The target is an archaeal DUF5658 domain-containing protein, possibly a single domain of it: MGLEDFIEARKDFIKDNKNLFIFLCAATALDAVTTYIGVKIVGIDSELYAPARGAFEIFGPEIGVFGLSAAYIYASAALAGNIERFTGFSSRVAGTIFAIPKAIGAAANTVTLATAVYTIYNAGLTLPQILEYLAK

The starting binder is a 70-residue minibinder: KVEKLIEILRRFLKENRKLLNEAEKKLFSAFASSSSIDDVAEKVAKIIERFVEEKRELIKEFQDEVAAAA

The two are predicted to dock like this:
Amino acid sequence: MGLEDFIEARKDFIKDNKNLFIFLCAATALDAVTTYIGVKIVGIDSELYAPARGAFEIFGPEIGVFGLSAAYIYASAALAGNIERFTGFSSRVAGTIFAIPKAIGAAANTVTLATAVYTIYNAGLTLPQILEYLAK
Amino acid sequence: KVEKLIEILRRFLKENRKLLNEAEKKLFSAFASSSSIDDVAEKVAKIIERFVEEKRELIKEFQDEVAAAA
């Protein structure tokens, strides 16, 4: 497989599966933003997955979180397109498989953060107070 | 006390991240080990159902801990 074929297959995936690609991007972006918020509150020790944790340590959480997310979107589209080109397996099915974990992560992170904000605020703390204590 | 509530919050966030990472590992394992799309769908549904149940328990425990500390 040449580089040109890899790039072309990714473009084919996006052209053939435009709505799925938009969903993949949206789910991955929301998962990234909500993950970033969690890392800022807890610290990078909250990330137990070794490759992601290593990226956070080397590049910081901003580049690590959003850089890995951009790489995931690019790789997912390229893999889905290449899988179809070389095996005939549906790129829509492959793309959906890549999107599911990000959709679940985005939803779960949102619920976690919303629950945390609601519960702690009702207990008499505000987000600035929480951030002030965590900075110590 | 504020410090106690912050510890409860930090633990809640960390436990939820651990639970999510475990669910993601199960999802990728199901994708890698499945022989059909129907098999994947069944495994994914079970993984999500268990994840939701465990997340509900974490939320309940968190809210109880905050109430006790407040």
């Amino acid at each position: 497989m040449g580089l040109e074929d890899f790039i072309e297959a990714r473009k084919d995936f996006i052209k053939d599966n435009k709505n799925l690609f938009i969903f993949l991007c949206a789910a991955t972006a929301l998962d990234a933003v909500t993950t970033y918020i969690g890392v800022k509150i807890v610290g990078i020790d909250s990330e137990l997955y070794a490759p992601a944790r290593g990226a956070f340590e080397i590049f910081g959480p901003e580049i690590g979180v959003f850089g890995l997310s951009a790489a995931y979107i690019y790789a997912s589209a390229a893999l889905a397109g290449n899988i179809e080109r070389f095996t005939g397996f549906s790129s829509r099915v492959a793309g959906t498989i890549f999107a599911i974990p990000k959709a679940i992560g985005a939803a779960a992170n949102t619920v976690t953060l919303a629950t945390a904000v609601y519960t702690i605020y009702n207990a008499g703390l505000t987000l600035p107070q929480i951030l002030e204590y965590l900075a110590k | 006390k504020v410090e106690k509530l912050i510890e409860i919050l930090r633990r809640f966030l960390k436990e939820n991240r651990k639970l999510l990472n475990e669910a993601e590992k199960k999802l990728f394992s199901a994708f890698a080990s499945s022989s059909s799309i129907d098999d994947v769908a069944e495994k994914v549904a079970k993984i999500i159902e268990r994840f939701v149940e465990e997340k509900r328990e974490l939320i309940k425990e968190f809210q109880d801990e905050v109430a006790a500390a407040a």

The site is largely helical and nonpolar. The binder's two helices lie along the target from V93 to I120, a stretch whose small residues (G105, A108, A116) and threonines (T112, T115, T119) leave room for incoming side chains. The binder's first helix also reaches target L125, I130 and Y133, the I41/V42 patch, and a loop bearing acidic D45 and E47. All structures and outcomes here are computed rather than measured, so every statement about binding is a prediction from a modeled interface.

## Variant 1: F12->L, K14->L

Binder F12 rests on target T112, T115 and A116, while K14 grazes target D45. With leucine at both positions, predicted affinity falls. L12 keeps only target T112, and L14 merely brushes the loop. Lost ring coverage, or lost positive charge beside an acid, may be responsible.

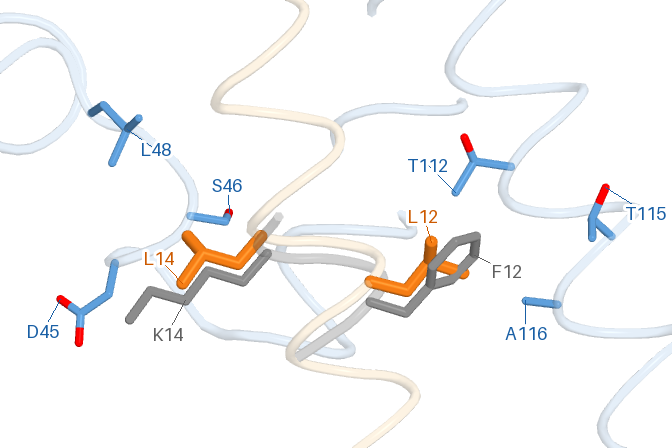
F12->L and K14->L near target D45, T112, T115 and A116, with old side chains gray, new ones orange and target residues blue. Only one of the repeated predictions is pictured each time, with dashes for its possible hydrogen bonds; the text follows the consensus of the predictions, so the two can differ.

## Variant 2: R10->Y, K18->D

Binder R10 lies against target V42, and K18 against target L48. The variant is predicted to bind far worse, and no reliable pose emerges. Both mutations make the binder more negative near the target's acidic loop, a plausible but unconfirmed cause.

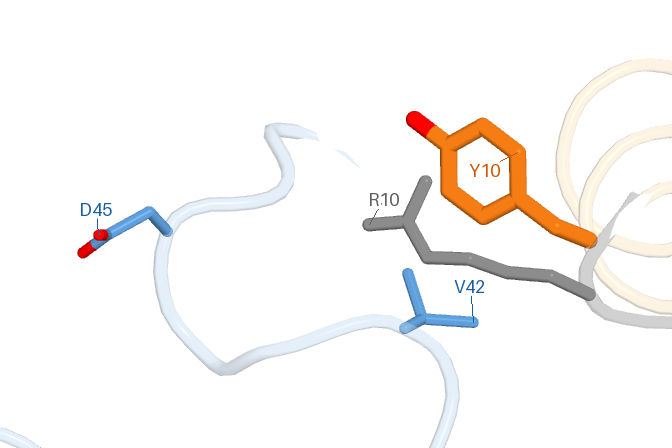
R10->Y beside target V42 and D45.

## Variant 3: L5->F, L9->A

In the binder's first helix, L5 touches target L125 and L9 touches target I120. Predicted affinity hardly moves, and the starting design remains the running best. F5 keeps the leucine's partner, while A9 almost loses its own, suggesting that bulk at position 9 is dispensable here.

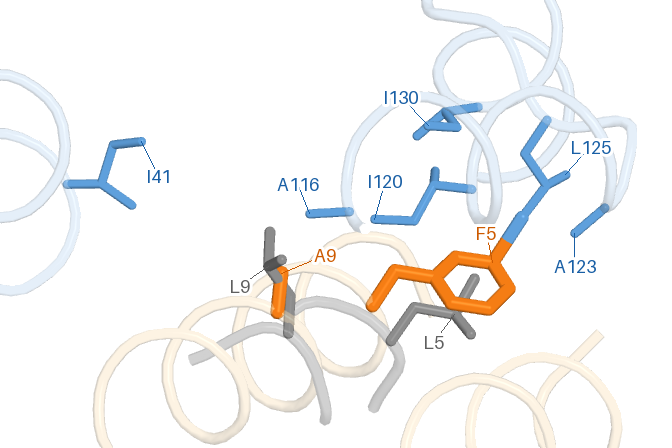
L5->F and L9->A among target A116, I120 and L125.

## Variant 4: E24->L, A70->K

Binder E24 only skims target P101, as the terminal A70 does target A123. Predicted binding is about the same, so neither mutation is kept. Both new side chains settle against those partners, showing that added contact need not improve the prediction.

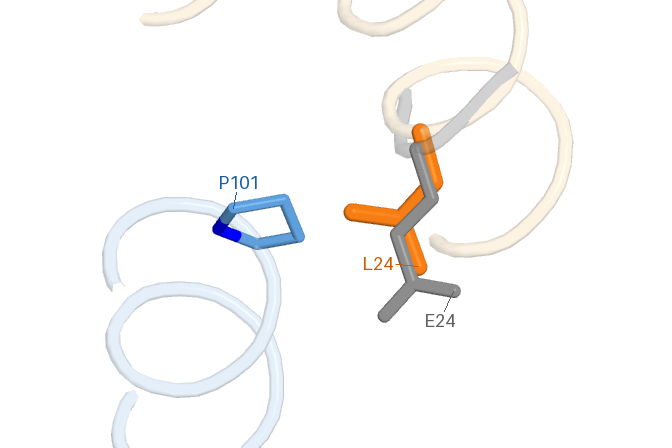
E24->L next to target P101.

## Variant 5: F62->S, A70->N

Binder F62 spans target T115, A116, T119 and I120; A70 sits at the fringe, by target A123. Predicted affinity is essentially unchanged, and the variant is set aside. S62 holds no steady contact, and N70 stays peripheral. New contacts elsewhere, including binder L9 on target A116, may compensate for the missing ring.

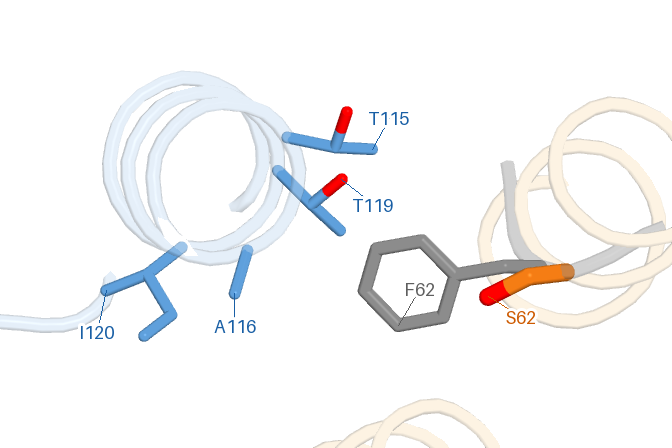
F62->S facing target T115, A116, T119 and I120.

## Variant 6: V2->A, L9->R, L13->N, F28->W

All four binder residues make nonpolar contacts: V2 with target L125 and Y133, L9 with target I120, L13 with target I41 and V42, and F28 with target P101. Predicted affinity falls sharply. A2 loses its partners, R9 turns toward target I41 and Y133, and N13 retains only target V42, although W28 adds target F98. Polar side chains on a greasy face are likely costly, but no single mutation can be blamed.

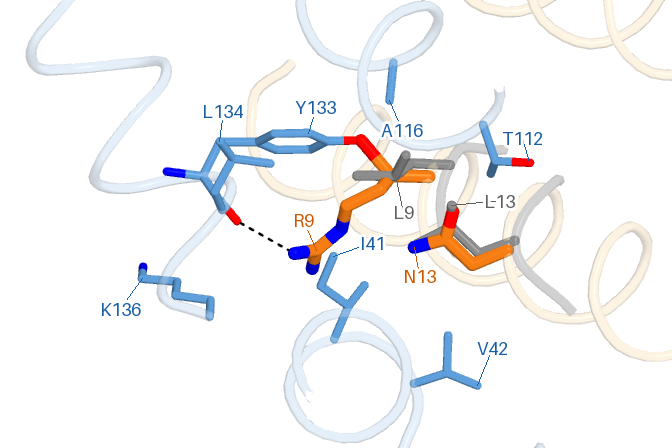
L9->R and L13->N near target I41, V42 and Y133.

## Variant 7: I37->Y, F62->Q

At opposite ends of the binder's second helix, I37 meets target V93 and F62 covers target T115, A116, T119 and I120. This pair is predicted to bind much worse. The pose shifts, Y37 lands on target G88 and F89, and Q62 has no stable partner. Since serine was tolerated at 62, suspicion falls on the bulky tyrosine or the combination.

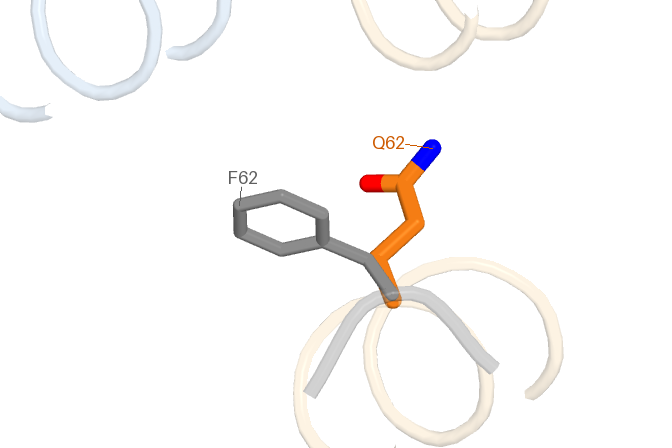
F62->Q, with the old binder laid onto the new pose and no target residue close enough to draw.

## Variant 8: N21->D, F31->Y

Binder N21 lightly touches target E47, L48 and Y49, and F31 sits on target I97, I100 and P101. Predicted affinity rises, and this variant becomes the running best, carrying both mutations forward. D21 hydrogen-bonds to the backbone of target Y49. Y31 bonds to the backbone of target I97 and still rests on I97 and P101, presumably gaining a polar anchor while keeping its ring. Binder K14 also forms a salt bridge with target D45. The share of each mutation is unresolved.

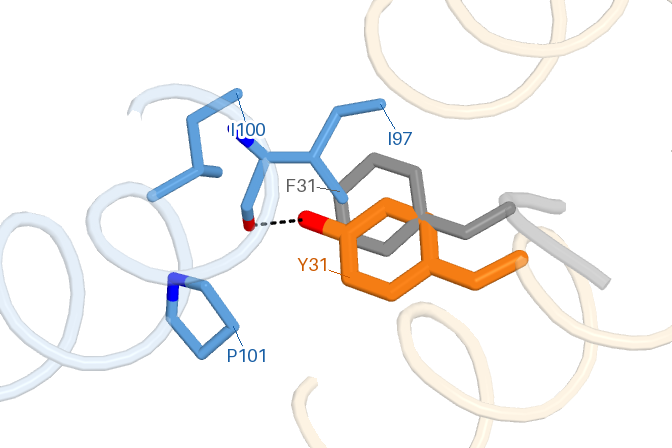
F31->Y against target I97, I100 and P101.

## Variant 9: N16->H, K55->Q

Binder N16 and K55 both hydrogen-bond to target T112; K55 also bonds to the backbone of target A108 and lies along V111. Predicted affinity holds level, leaving the running best in place. Both replacements preserve those hydrogen bonds, which probably explains the tolerance. H16 adds one to target N109, while binder D21 loses its bond.

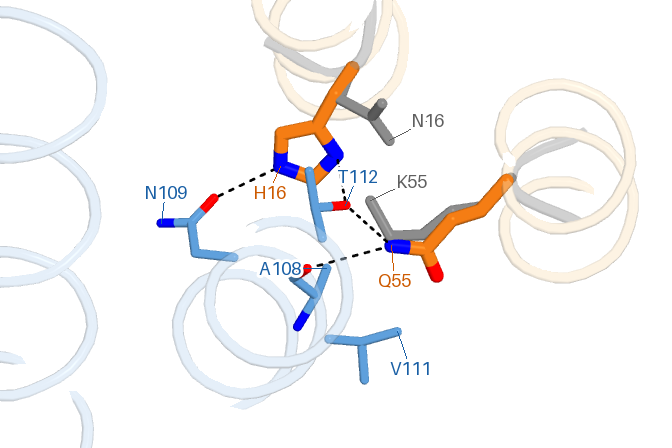
N16->H and K55->Q around target A108, N109, V111 and T112.

## Variant 10: L5->R, L9->K, Q63->K, V66->E

Binder L5 contacts target L125, and L9 skirts target A116 and I120. Binder Q63 and V66 both meet target T119, the glutamine through a hydrogen bond. The variant is predicted to bind far worse and has no dependable pose. Charged groups are expensive to strip of water, so this mostly nonpolar end of the site probably suits them poorly.

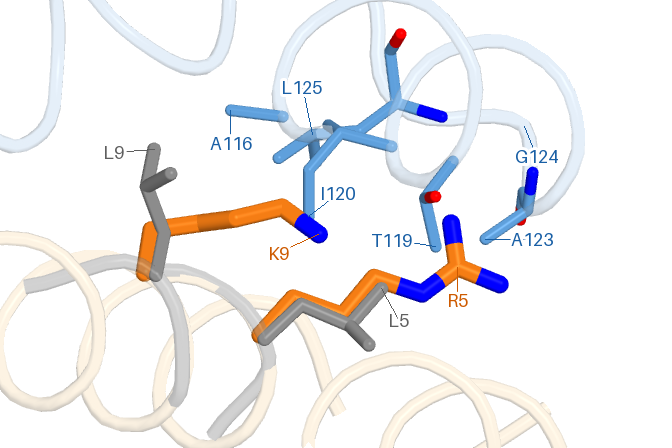
L5->R and L9->K near target A116, I120 and L125, with the variant laid onto the earlier design's pose.

## Variant 11: E3->Q, N16->L, D21->F, F51->D

Binder E3 leans on target Y133, N16 and D21 hydrogen-bond to target T112 and Y49 respectively, and F51 covers target I104 and A108. Predicted affinity drops steeply, and the binder cannot be placed with confidence. The likely problem is reversed chemistry: two hydrogen-bonding side chains turn greasy, while a ring facing nonpolar surface becomes an acid.

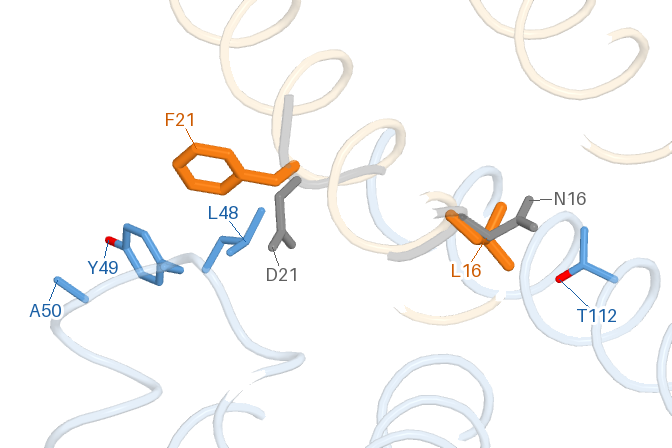
N16->L and D21->F near target L48, Y49 and T112.

## Variant 12: V2->P, F12->Y, R17->Q, D21->N

Binder V2 touches target L125, and F12 target T112, T115 and A116. Binder R17 bonds to target T35 and lies over L48 and Y49, where binder D21 bonds to the backbone. Predicted binding stays much the same, and nothing is adopted. Most roles seem preserved: P2 keeps its partner, Y12 stays on target T112 and A116, and N21 bonds to the backbone of target L48. Q17 still covers the loop, though the bond to target T35 is gone.

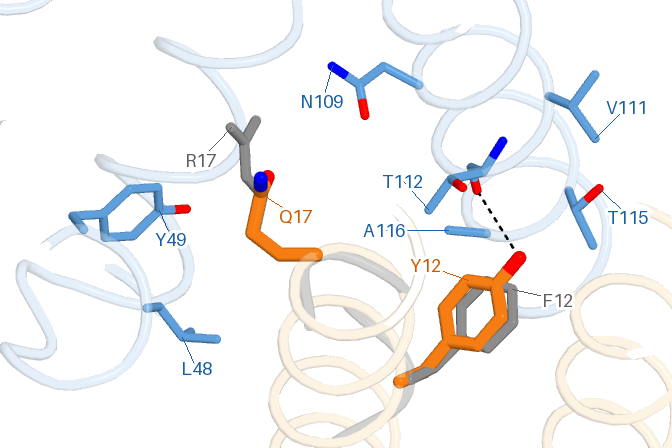
F12->Y and R17->Q by target L48, Y49, T112 and A116.

## Variant 13: I6->V, K55->Q

Binder I6 nestles against target I130 and Y133, while K55 engages target A108, V111 and T112. Together the mutations are predicted to bind worse. V6 loses target I130, Q55 loses target V111, and binder D21's hydrogen bond disappears. Q55 was tolerated alongside H16, so the cost may come from small losses adding up.

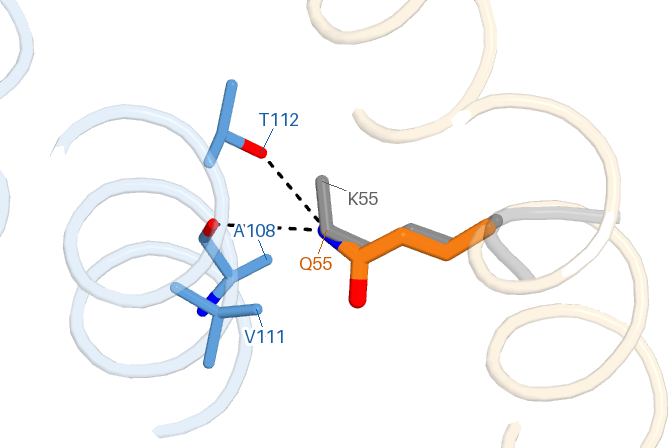
K55->Q beside target A108, V111 and T112.

## Variant 14: V2->L, L13->R

Binder V2 rests on target L125, and L13 on target I41 and V42. Predicted affinity falls a long way, even though L2 adds target Y133 and R13 forms a salt bridge with target E47. R13 leaves target I41, while binder K14 loses its salt bridge and N16 its hydrogen bond. As with asparagine earlier, a polar residue at 13 seems a poor substitute for leucine.

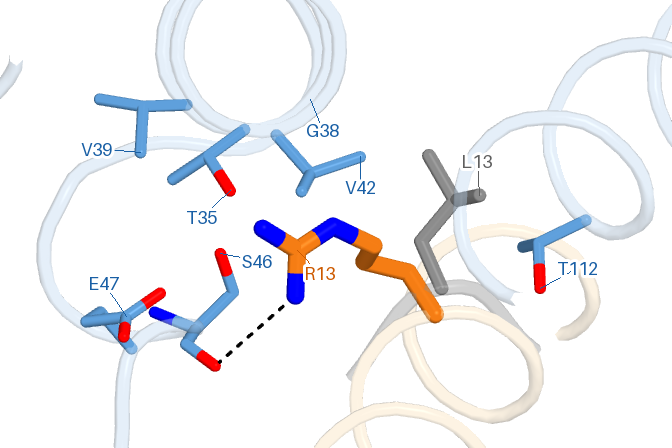
L13->R among target G38, V42, S46 and E47.

## Variant 15: R17->Y, L20->Y

Binder R17 bonds to target T35 and covers L48 and Y49; binder L20 sits over target G105. The double tyrosine variant is predicted to bind worse. Y17 retains only target L48, while Y20 gains target I104 and a backbone bond to P101. Glutamine at 17 also gave up the bond to target T35 without evident cost, so awkward ring bulk is a likelier explanation.

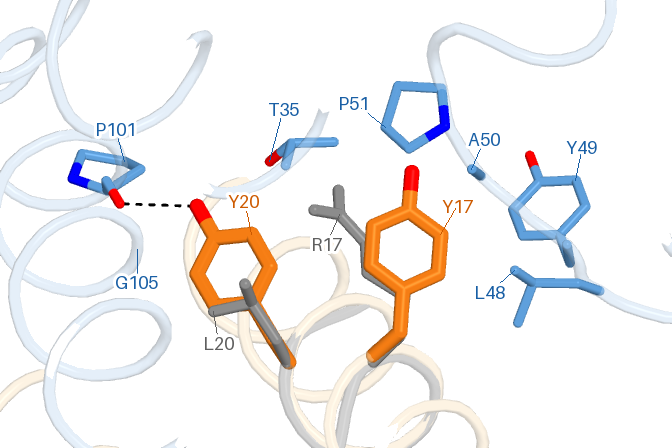
R17->Y and L20->Y near target T35, L48, Y49, P101 and G105.

## Variant 16: R10->L, F51->W

Binder R10 now only brushes target I41, V42 and L134, and F51 lies on target I104 and A108. Predicted affinity falls heavily, with no trustworthy pose to inspect. Tryptophan may be too large here, or arginine may matter more than its light contacts imply.

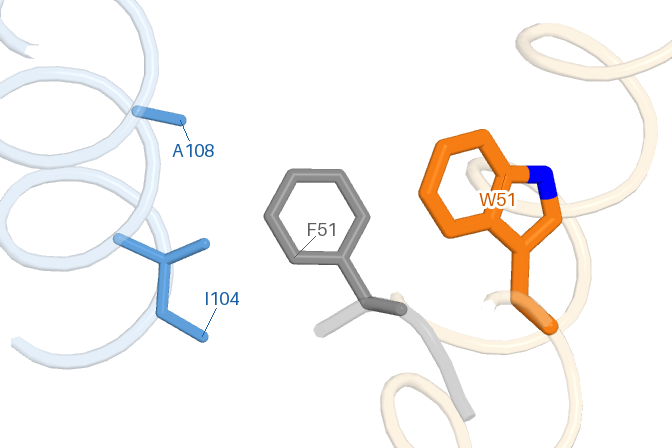
F51->W by target I104 and A108, with the variant laid onto the earlier design's pose.

## Variant 17: K4->E, I6->V, K14->R, E24->L

Binder K4 has no lasting target contact, and I6 touches target I130 and Y133. Binder K14 pairs with target D45 and touches V42 and L48, while binder E24 sits near the like-charged target D31. This variant is predicted to bind better and becomes the running best, with all four mutations kept.

R14 bridges to both target D45 and E47, and L24 rests on target P101, removing the repulsion. V6 keeps both partners this time, and E4 stays off the interface. Better charge matching is the likely benefit, although L24 brought no gain in variant 4 and no mutation is tested alone.

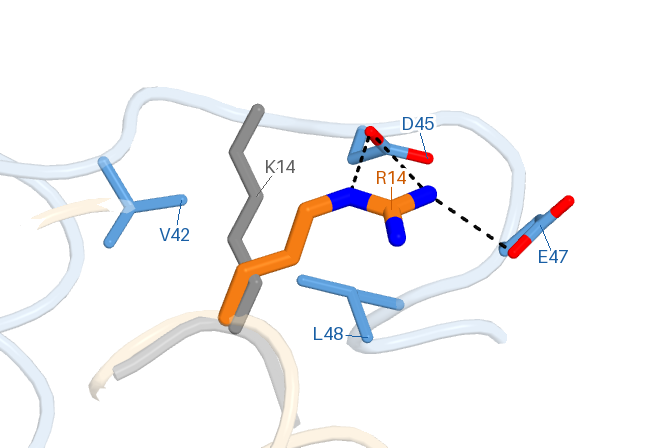
K14->R with target V42, D45, E47 and L48.

## Variant 18: R10->Q, L20->F

In the running best, binder R10 hydrogen-bonds to the backbone of target I41 and V42, and L20 lies over target G105. Predicted affinity falls drastically, and no credible pose is found. Glutamine may not replace arginine's reach and charge, and phenylalanine may crowd the helix at the glycine.

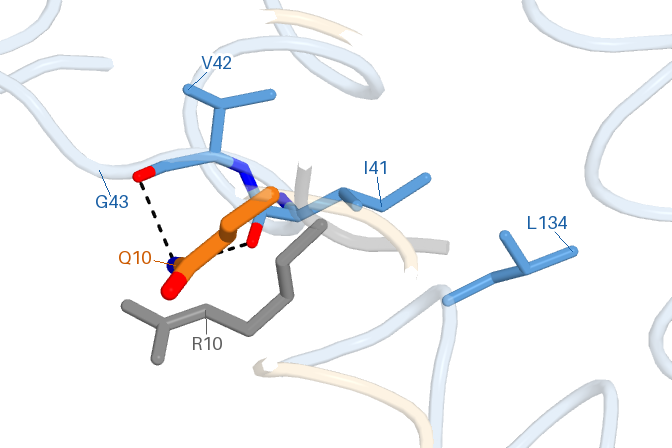
R10->Q near target I41, V42, G43 and L134.

## What the target wants

The best design overall is variant 17, which carries K4->E, I6->V, K14->R, N21->D, E24->L and F31->Y and is predicted to bind far better than the start: KVEELVEILRRFLRENRKLLDEALKKLFSAYASSSSIDDVAEKVAKIIERFVEEKRELIKEFQDEVAAAA

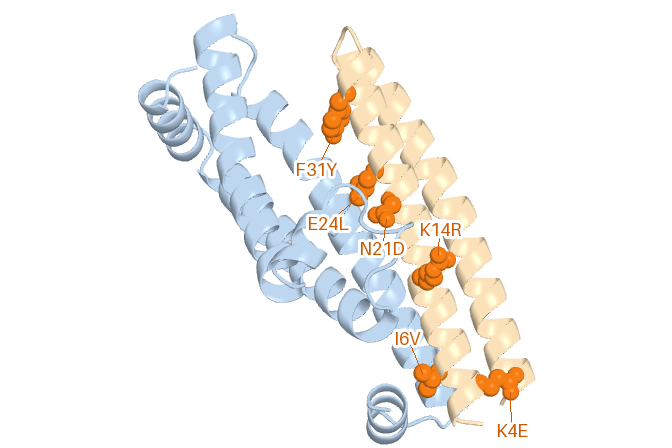
The final complex, with the target pale blue, the binder pale orange and side chains that differ from the start as orange spheres.

The predictions favor a nonpolar face with well-placed polar anchors. On the binder, that means an aromatic ring at 12 over target T112 and A116, leucine at 13 on target I41 and V42, and moderate bulk in L20, I37 and F51. Binder positions 16 and 55 suit hydrogen-bond partners for target T112. The improved designs add tyrosine at 31 and aspartate at 21, both bonding to target backbone, then arginine at 14 for the acidic loop and leucine at 24 on target P101. Binder R10 is worth keeping, since every variant replacing it is predicted to bind far worse.

The predictions disfavor charges at binder positions 5, 9, 13 and 51, and larger rings at 20, 37 and 51. Positions 5, 9 and 62 accept some uncharged alternatives. Because mutations always come in groups here, each preference remains an inference.